# Fitting a nanobody to a charged loop on a DUF961 protein

A surface crowded with charges poses a chemical problem: each charged group is already well served by water, so a binder has to offer something better. The site considered here, on a DUF961 domain-containing protein from Eubacteriales, mixed lysines and acidic residues with nonpolar side chains and exposed backbone. All structures and binding effects described below were predicted by computation, and none was measured.

Target sequence: MALKKLNQFNYFDAEGFFSKLKLITVGSTVWKEYGSNVVKGTKLEVVIASDKHRYNSNEGEVVNNMYEKLTVKLPKEMDVPMNVEVKLINPEASIYGEYRNQLSIVAEDVQVVSK

Starting nanobody: EVQLVESGGGLVQAGDSLRLSCTASGRTKDVYIYAWFRQAPGKEREFVSVIRVDNGSTDYADSVRGRFSISADSAKNTVYLQMNSLKPEDTAVYYCAVGLSPYRRMSERENQYDHWGQGTQVTVSS

Predicted structure:
Amino acid sequence: MALKKLNQFNYFDAEGFFSKLKLITVGSTVWKEYGSNVVKGTKLEVVIASDKHRYNSNEGEVVNNMYEKLTVKLPKEMDVPMNVEVKLINPEASIYGEYRNQLSIVAEDVQVVSK
Amino acid sequence: EVQLVESGGGLVQAGDSLRLSCTASGRTKDVYIYAWFRQAPGKEREFVSVIRVDNGSTDYADSVRGRFSISADSAKNTVYLQMNSLKPEDTAVYYCAVGLSPYRRMSERENQYDHWGQGTQVTVSS
Repeated sequence: MALKKLNQFNYFDAEGFFSKLKLITVGSTVWKEYGSNVVKGTKLEVVIASDKHRYNSNEGEVVNNMYEKLTVKLPKEMDVPMNVEVKLINPEASIYGEYRNQLSIVAEDVQVVSK
Repeated sequence: EVQLVESGGGLVQAGDSLRLSCTASGRTKDVYIYAWFRQAPGKEREFVSVIRVDNGSTDYADSVRGRFSISADSAKNTVYLQMNSLKPEDTAVYYCAVGLSPYRRMSERENQYDHWGQGTQVTVSS
């Protein structure tokens, strides 16, 4: 007898992951329930403009997630300014996809980083 | 944490006016939106009015537009709802709600608001 689906219980350290990233807003759309017109909130598109993580890597490999785009789902309707740096408030995320290289992200809120 | 206390409800005659107040306390510097909702007996809670305190923008449900007026006094952390030409169908418990983000859209949806008061009863008799 073997336990099934244990990978679904792996915790993704969203706070740690985002803490070393600079995120810039590049787009926003309405988040709707799949297959319906029911509004759930906002999908905020961000680009990783700076990535200060040190990733485990193979020999000779340079790993960095700069310029990757992320979709952040916000459970409220928001008018977030574009082309600004934001911090995610109470982010939660999970890895998915066949190659486990996609991230499903929900945050309670965003704050624009003041200069 | 923000706490909200509504006041000013009561029993009035059709055609009368009432002014409701809602005073916020606690971490009030983060309040950008005040809204009023109401719930009549046997009905779902419905949107009445909203004000954005950083720019003064307002909106109203069609059923109250032209009769009700929302305003805010930021120095007192207080929002008001002036209700004129009251009708029996305005009878409800009136709730104050707040949104805590500068980017939160003004909306008729209840889930846009982070904290709610306990409500104040308004009864309009014929």

Residues are numbered sequentially along each chain, without an antibody numbering scheme. The site centred on the target loop from P75 to P81, flanked by target V39, K40, D109 and V112.

The starting nanobody bound through CDR3 in the model. Its Y103 and R105 made backbone-to-backbone hydrogen bonds with target D79 and E77, respectively. Its arginines formed salt bridges: R104 with target D109, R105 with target E77 and D79, and R109 with target E77. Nanobody S107, N111 and Q112 added hydrogen bonds to the loop. Each trial made replacements in the running best, initially this design, and was compared with it.

## Trial 1: R105K and N111T

Together, R105K and N111T were expected to enhance affinity. The lysine kept the backbone bond to target E77 and the salt bridge to D79. It gave up the bridge to E77, but its packing extended to target M78 and D79. T111 preserved the asparagine's backbone bond to target K76, while nanobody Q112 stopped resting against that residue.

A flexible lysine may have lain along the loop more comfortably, although neither replacement was tested alone. Both were carried forward.

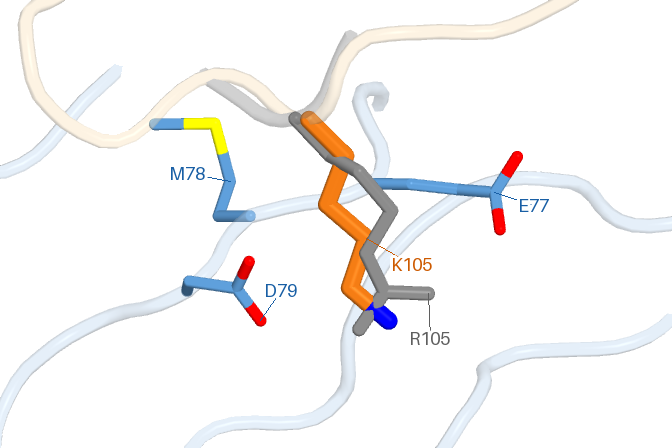
R105K beside target E77, M78 and D79, with the old side chain gray, the new one orange and target residues blue. These views use one predicted model apiece and draw its polar contacts as dashes; the discussion ignores those that don't recur across predictions.

## Trial 2: S101E and Y103L

This pair was expected to reduce affinity sharply, and the complex could no longer be modelled reliably. In CDR3, S101 had only grazed target M78 and D109, whereas Y103 had lain against target P81 and V112. Glutamate may have been repelled by target D109, and leucine lacked the broad face of a ring. Neither was kept.

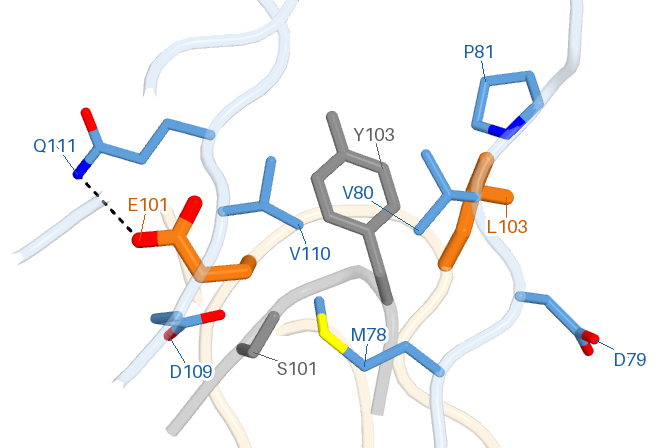
S101E and Y103L near target M78, D79, P81 and D109.

## Trial 3: S107G and Y113M

A large loss of affinity was predicted for S107G with Y113M, and no dependable binding arrangement emerged. In the running best, these CDR3 residues had merely brushed target E77 and K76, respectively, so their contacts did not explain the result. Glycine's flexibility or the missing ring might have unsettled CDR3 itself. The pair was dropped.

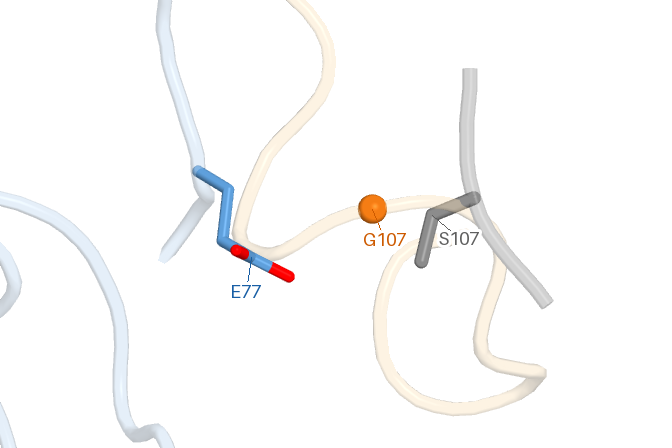
S107G near target E77, with the variant overlaid on the earlier design's pose.

## Trial 4: R109L

On its own, R109L was expected to help binding. The arginine had touched target V39 and formed a salt bridge with E77; leucine instead packed against target K40. Elsewhere in the nanobody, S107 settled against target E77, T111 gained packing and a hydrogen bond at target P75, and R104 no longer sat close to the like charge of target K76.

Leucine could lean on the hydrocarbon stem of a lysine, and its smaller size perhaps let its neighbours approach more closely. That fit apparently outweighed a salt bridge, and L109 joined the running best.

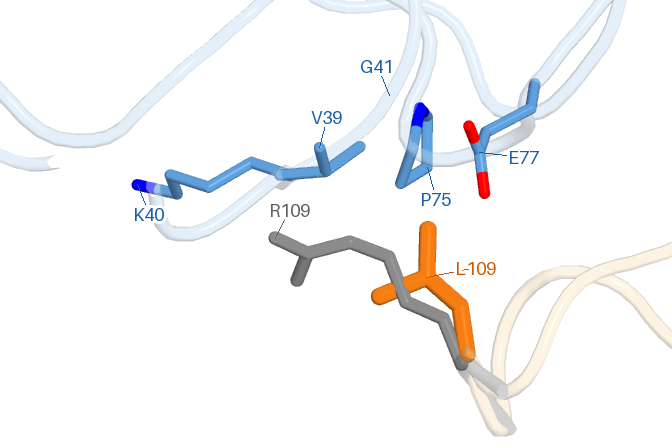
R109L among target V39, K40, P75 and E77, with the old binder overlaid on the new pose.

## Trial 5: L109I and D114N

Combining L109I with D114N was expected to hurt binding badly and left the nanobody's placement uncertain. Isoleucine branches nearer the backbone than leucine, which could have spoiled the fit against target K40. Asparagine removed a negative charge from CDR3 near target D109, seemingly a sensible change, yet any relief of repulsion did not rescue the pair. Both were discarded.

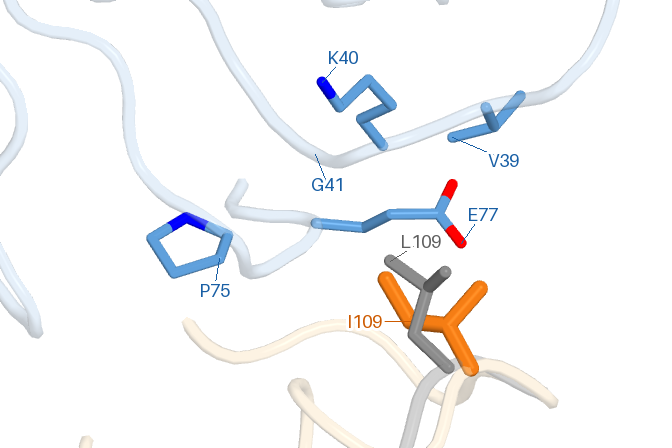
L109I near target V39, K40 and E77.

## Trial 6: Y103K and Q112D

Affinity was expected to fall steeply with Y103K and Q112D, which yielded no trustworthy model of the complex. The tyrosine had covered target D79, P81 and V112. The glutamine had rested on target K76 and E77 and hydrogen-bonded to the E77 backbone. Lysine probably suited the largely nonpolar patch poorly, while aspartate shortened the reach and brought negative charge toward target E77. The running best stood.

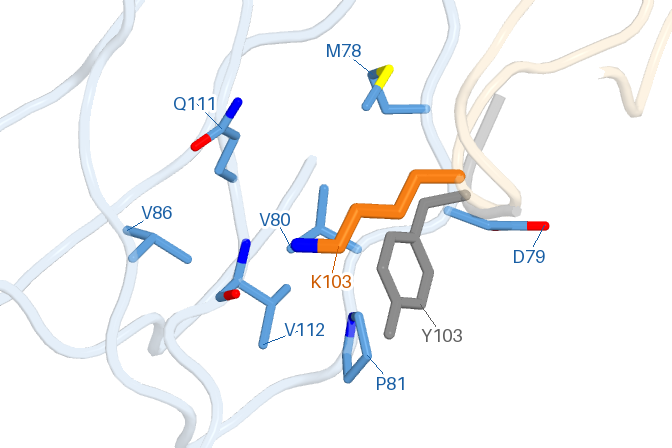
Y103K near target D79, P81 and V112, overlaid on the earlier design's pose.

## Trial 7: Y103R and K105L

These replacements were expected to weaken binding greatly, and no convincing docked structure was found. Arginine put a charge where the ring had met target P81 and V112, and leucine could not reproduce the salt bridge from K105 to target D79. Either change could have undermined this stretch of CDR3, and neither was retained.

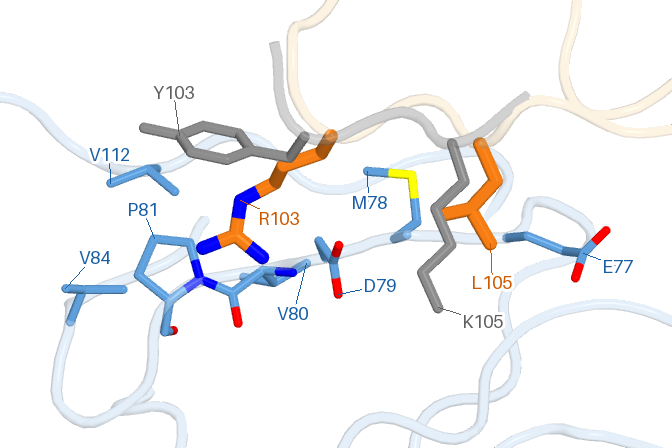
Y103R and K105L along target E77, D79, P81 and V112, overlaid on the earlier design's pose.

## Trial 8: T111Y and Q112P

For T111Y with Q112P, the expectation was much lower affinity, with the binding mode unresolved. T111 had fitted against target P75 and hydrogen-bonded to P75 and K76, so a tyrosine may have been too bulky. Proline removed both the glutamine's side-chain amide and its backbone NH, and could have bent CDR3 away from target E77. The variant was set aside.

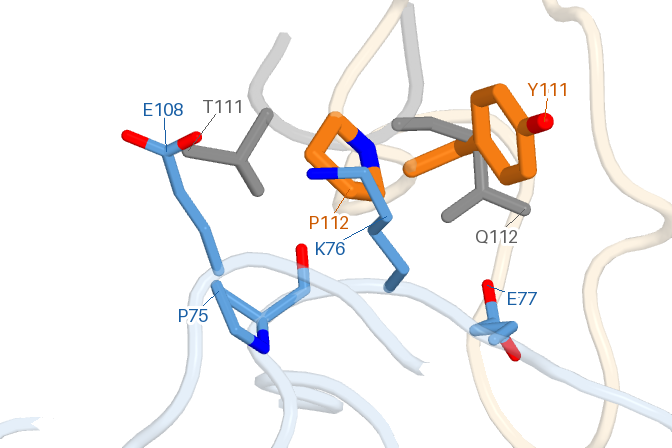
T111Y and Q112P beside target P75, K76 and E77, overlaid on the earlier design's pose.

## Trial 9: V31I and R104Y

V31I and R104Y were expected to enhance affinity greatly. Position 31, in CDR1, made no lasting target contact with either side chain. At 104, tyrosine traded the salt bridge to target D109 for a hydrogen bond and spread its packing from target K76 to M78 and D109. Nanobody D114 gained a salt bridge to target K76, while Q112 gained a backbone bond to that lysine and lost its packing on target E77.

A neutral ring plausibly suited a spot bordered by both charges and a methionine. The contacts pointed to R104Y, but an indirect contribution from V31I could not be excluded. Both were carried forward.

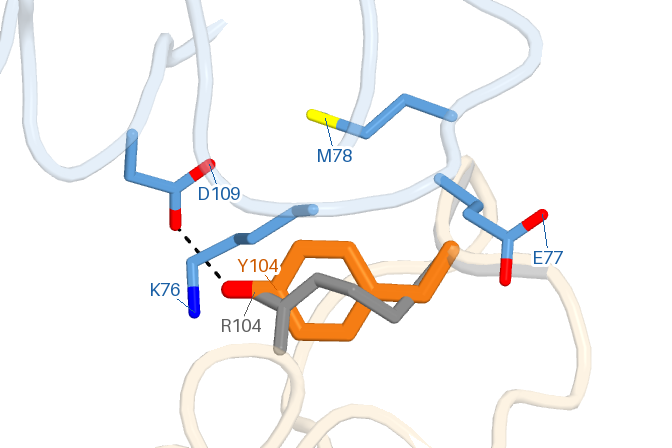
R104Y among target K76, E77, M78 and D109.

## Trial 10: Y103K and T111W

Y103K, this time with T111W, was again expected to hurt severely, and the model could not place the nanobody with confidence. The variant lost the ring over target P81 and V112 and put a very large side chain where threonine had nestled against target P75. Lost packing and crowding were both plausible causes. It was not adopted.

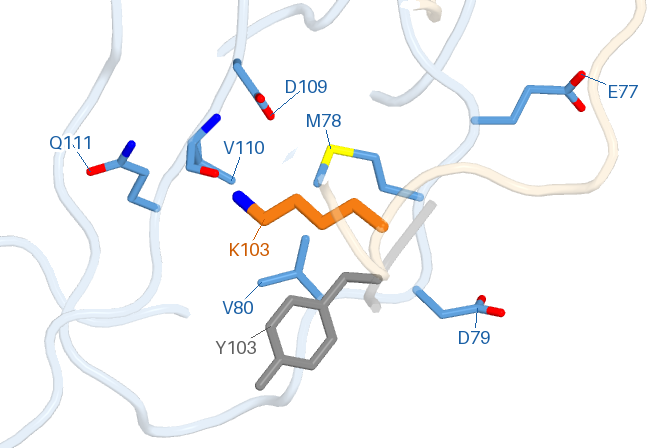
Y103K near target M78, D79 and V80, overlaid on the earlier design's pose.

## Trial 11: Y103N and D114E

A steep drop in affinity was expected from Y103N and D114E. N103 kept the backbone bond to target D79 but none of the tyrosine's packing. E114 lost the salt bridge to target K76 while staying near the like charge of target D109, and nanobody Q112 lost its backbone bond to K76. Preserving the charge at 114 thus did not preserve its pairing, perhaps because glutamate was too long. Neither replacement was kept.

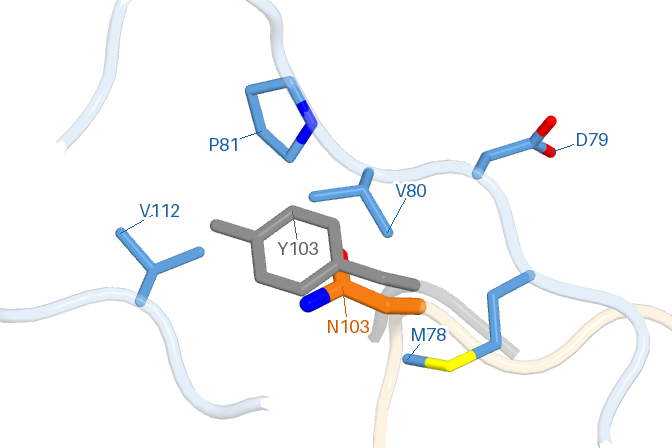
Y103N near target D79, P81 and V112.

## Trial 12: D54N and M106P

This combination was expected to leave affinity about the same. Position 54, in CDR2, had no persistent target contact, and position 106, in CDR3, only skimmed target E77 as either methionine or proline. Nanobody Q112 exchanged its backbone bond to target K76 for packing on E77. Both positions seemed peripheral, and the running best was unchanged.

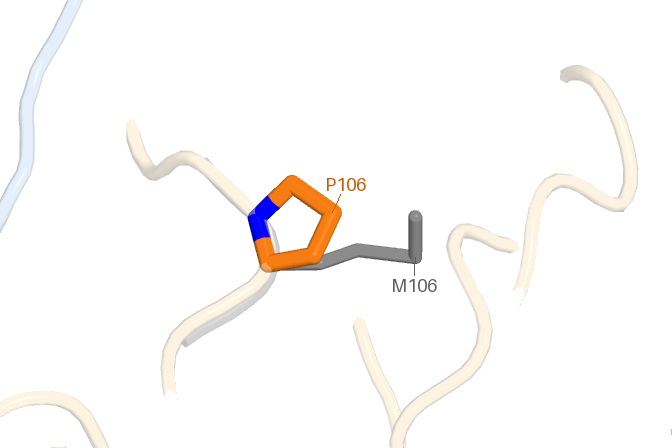
M106P, with no target residue close enough to be drawn.

## Trial 13: D114Y

D114Y alone was expected to reduce affinity substantially. The tyrosine packed against target K76 and E108 and removed the like-charge pairing with target D109. However, the salt bridge to K76 vanished, the nanobody shifted, and its Q112 lost the backbone bond to K76. With the asparagine and glutamate variants, this suggested that a short, charged side chain suited position 114. Aspartate stayed.

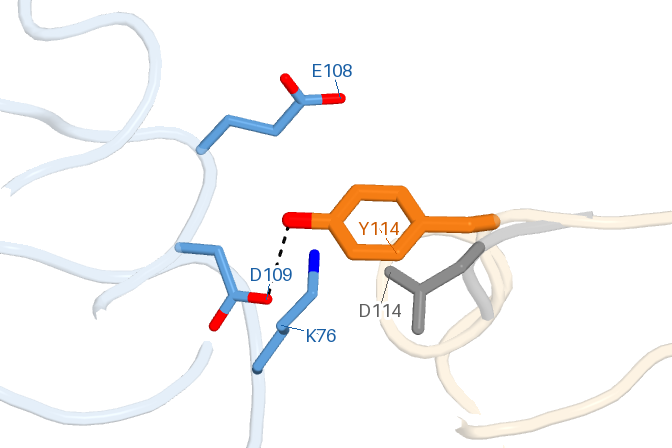
D114Y beside target K76, E108 and D109.

## Trial 14: Y103I and Q112S

Y103I with Q112S was expected to hurt binding. Isoleucine held the backbone bond to target D79 but, though hydrophobic, reproduced none of the ring's packing. Serine still bonded to the target E77 backbone but lost the glutamine's contacts with K76. Nanobody K105 also lost its salt bridge to target D79. The smaller side chains apparently left the loop less well covered, and they were dropped.

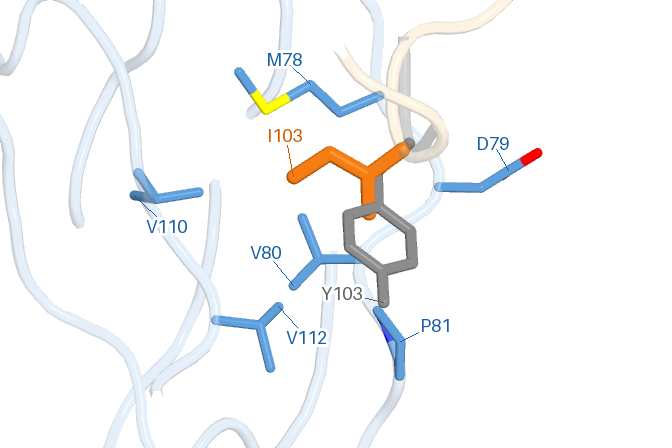
Y103I near target D79, P81 and V112.

## Trial 15: S57K and M106P

Little change in affinity was expected from S57K and M106P. Neither serine nor lysine at 57, in CDR2, engaged the target consistently, and P106 again made only glancing contact with target E77. Nanobody Q112 picked up packing on E77 without any clear benefit. The pair was not carried forward.

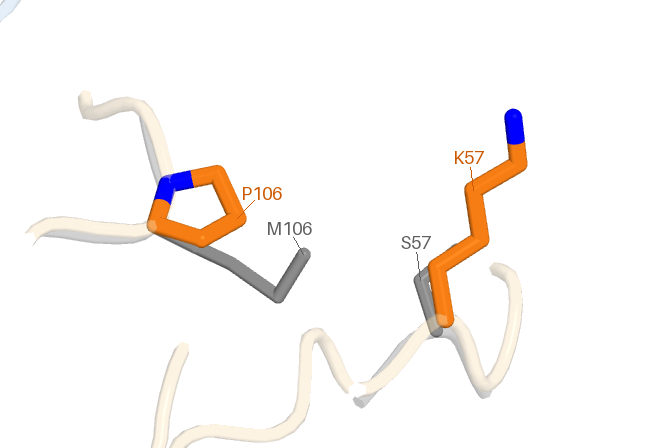
S57K and M106P, with no target residue near enough to be shown.

## Trial 16: L109R

Restoring arginine with L109R was expected to reduce affinity. It regained the salt bridge to target E77 and a hydrogen bond to the target V39 backbone, and nanobody Y103 and Q112 added packing on target V80 and E77, respectively. Yet S107 lost its packing on target E77, and T111 lost its hold on target P75. Those contacts had arrived with leucine in trial 4, supporting the inference that this position mattered through its neighbours. Leucine was retained.

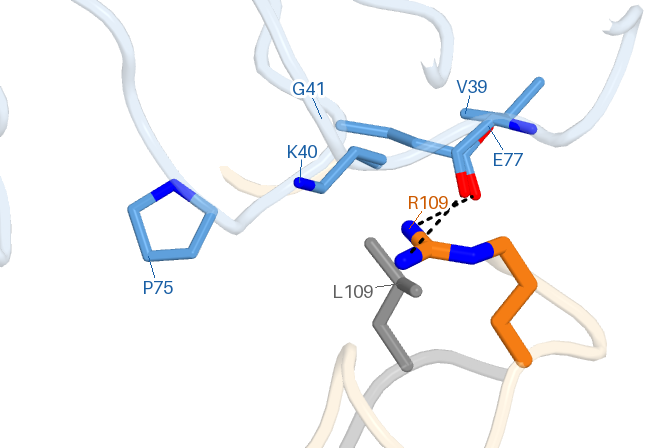
L109R among target V39, K40, P75 and E77.

## The resulting design

The overall best came from trial 9 and carried V31I, R104Y, R105K, R109L and N111T. Its interface was modelled with confidence, and its affinity was expected to be far higher than that of the starting nanobody.

Final nanobody: EVQLVESGGGLVQAGDSLRLSCTASGRTKDIYIYAWFRQAPGKEREFVSVIRVDNGSTDYADSVRGRFSISADSAKNTVYLQMNSLKPEDTAVYYCAVGLSPYYKMSELETQYDHWGQGTQVTVSS

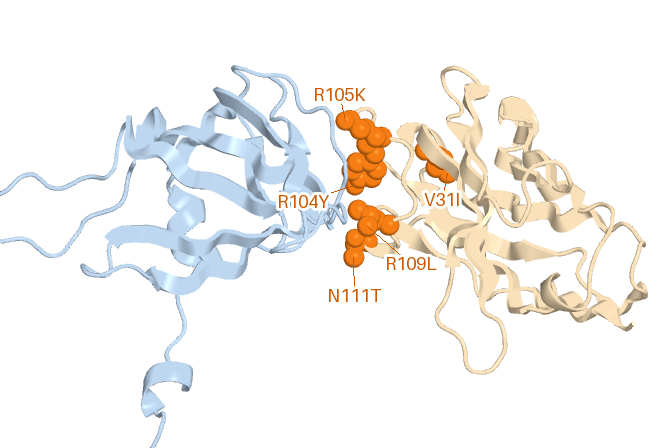
The final complex, with the target pale blue, the nanobody pale orange and side chains that differ from the start as orange spheres.

## What this target wants from a binder

The predictions favored a CDR3 that followed the target loop, making backbone bonds from nanobody positions 103, 105, 111 and 112. They favored tyrosine at 103 over target P81 and V112, and another at 104 to pack against target K76 and M78 and hydrogen-bond to D109. Charges were best placed selectively, with lysine at 105 for target D79 and aspartate at 114 for target K76. Leucine at 109 against target K40, a compact threonine at 111 against target P75, and serine at 107 and glutamine at 112 beside target E77 completed the interface.

The clearest things to avoid, each tested alone, were arginine at 109 and tyrosine at 114. Paired replacements also argued, less directly, against losing the ring at 103, adding bulk at 111, replacing the glutamine at 112 or placing an acid at 101. Changes at 54, 57 and 106 offered little. Despite the site's many charges, the predictions favored close packing and a few well-placed salt bridges over an arginine-rich loop.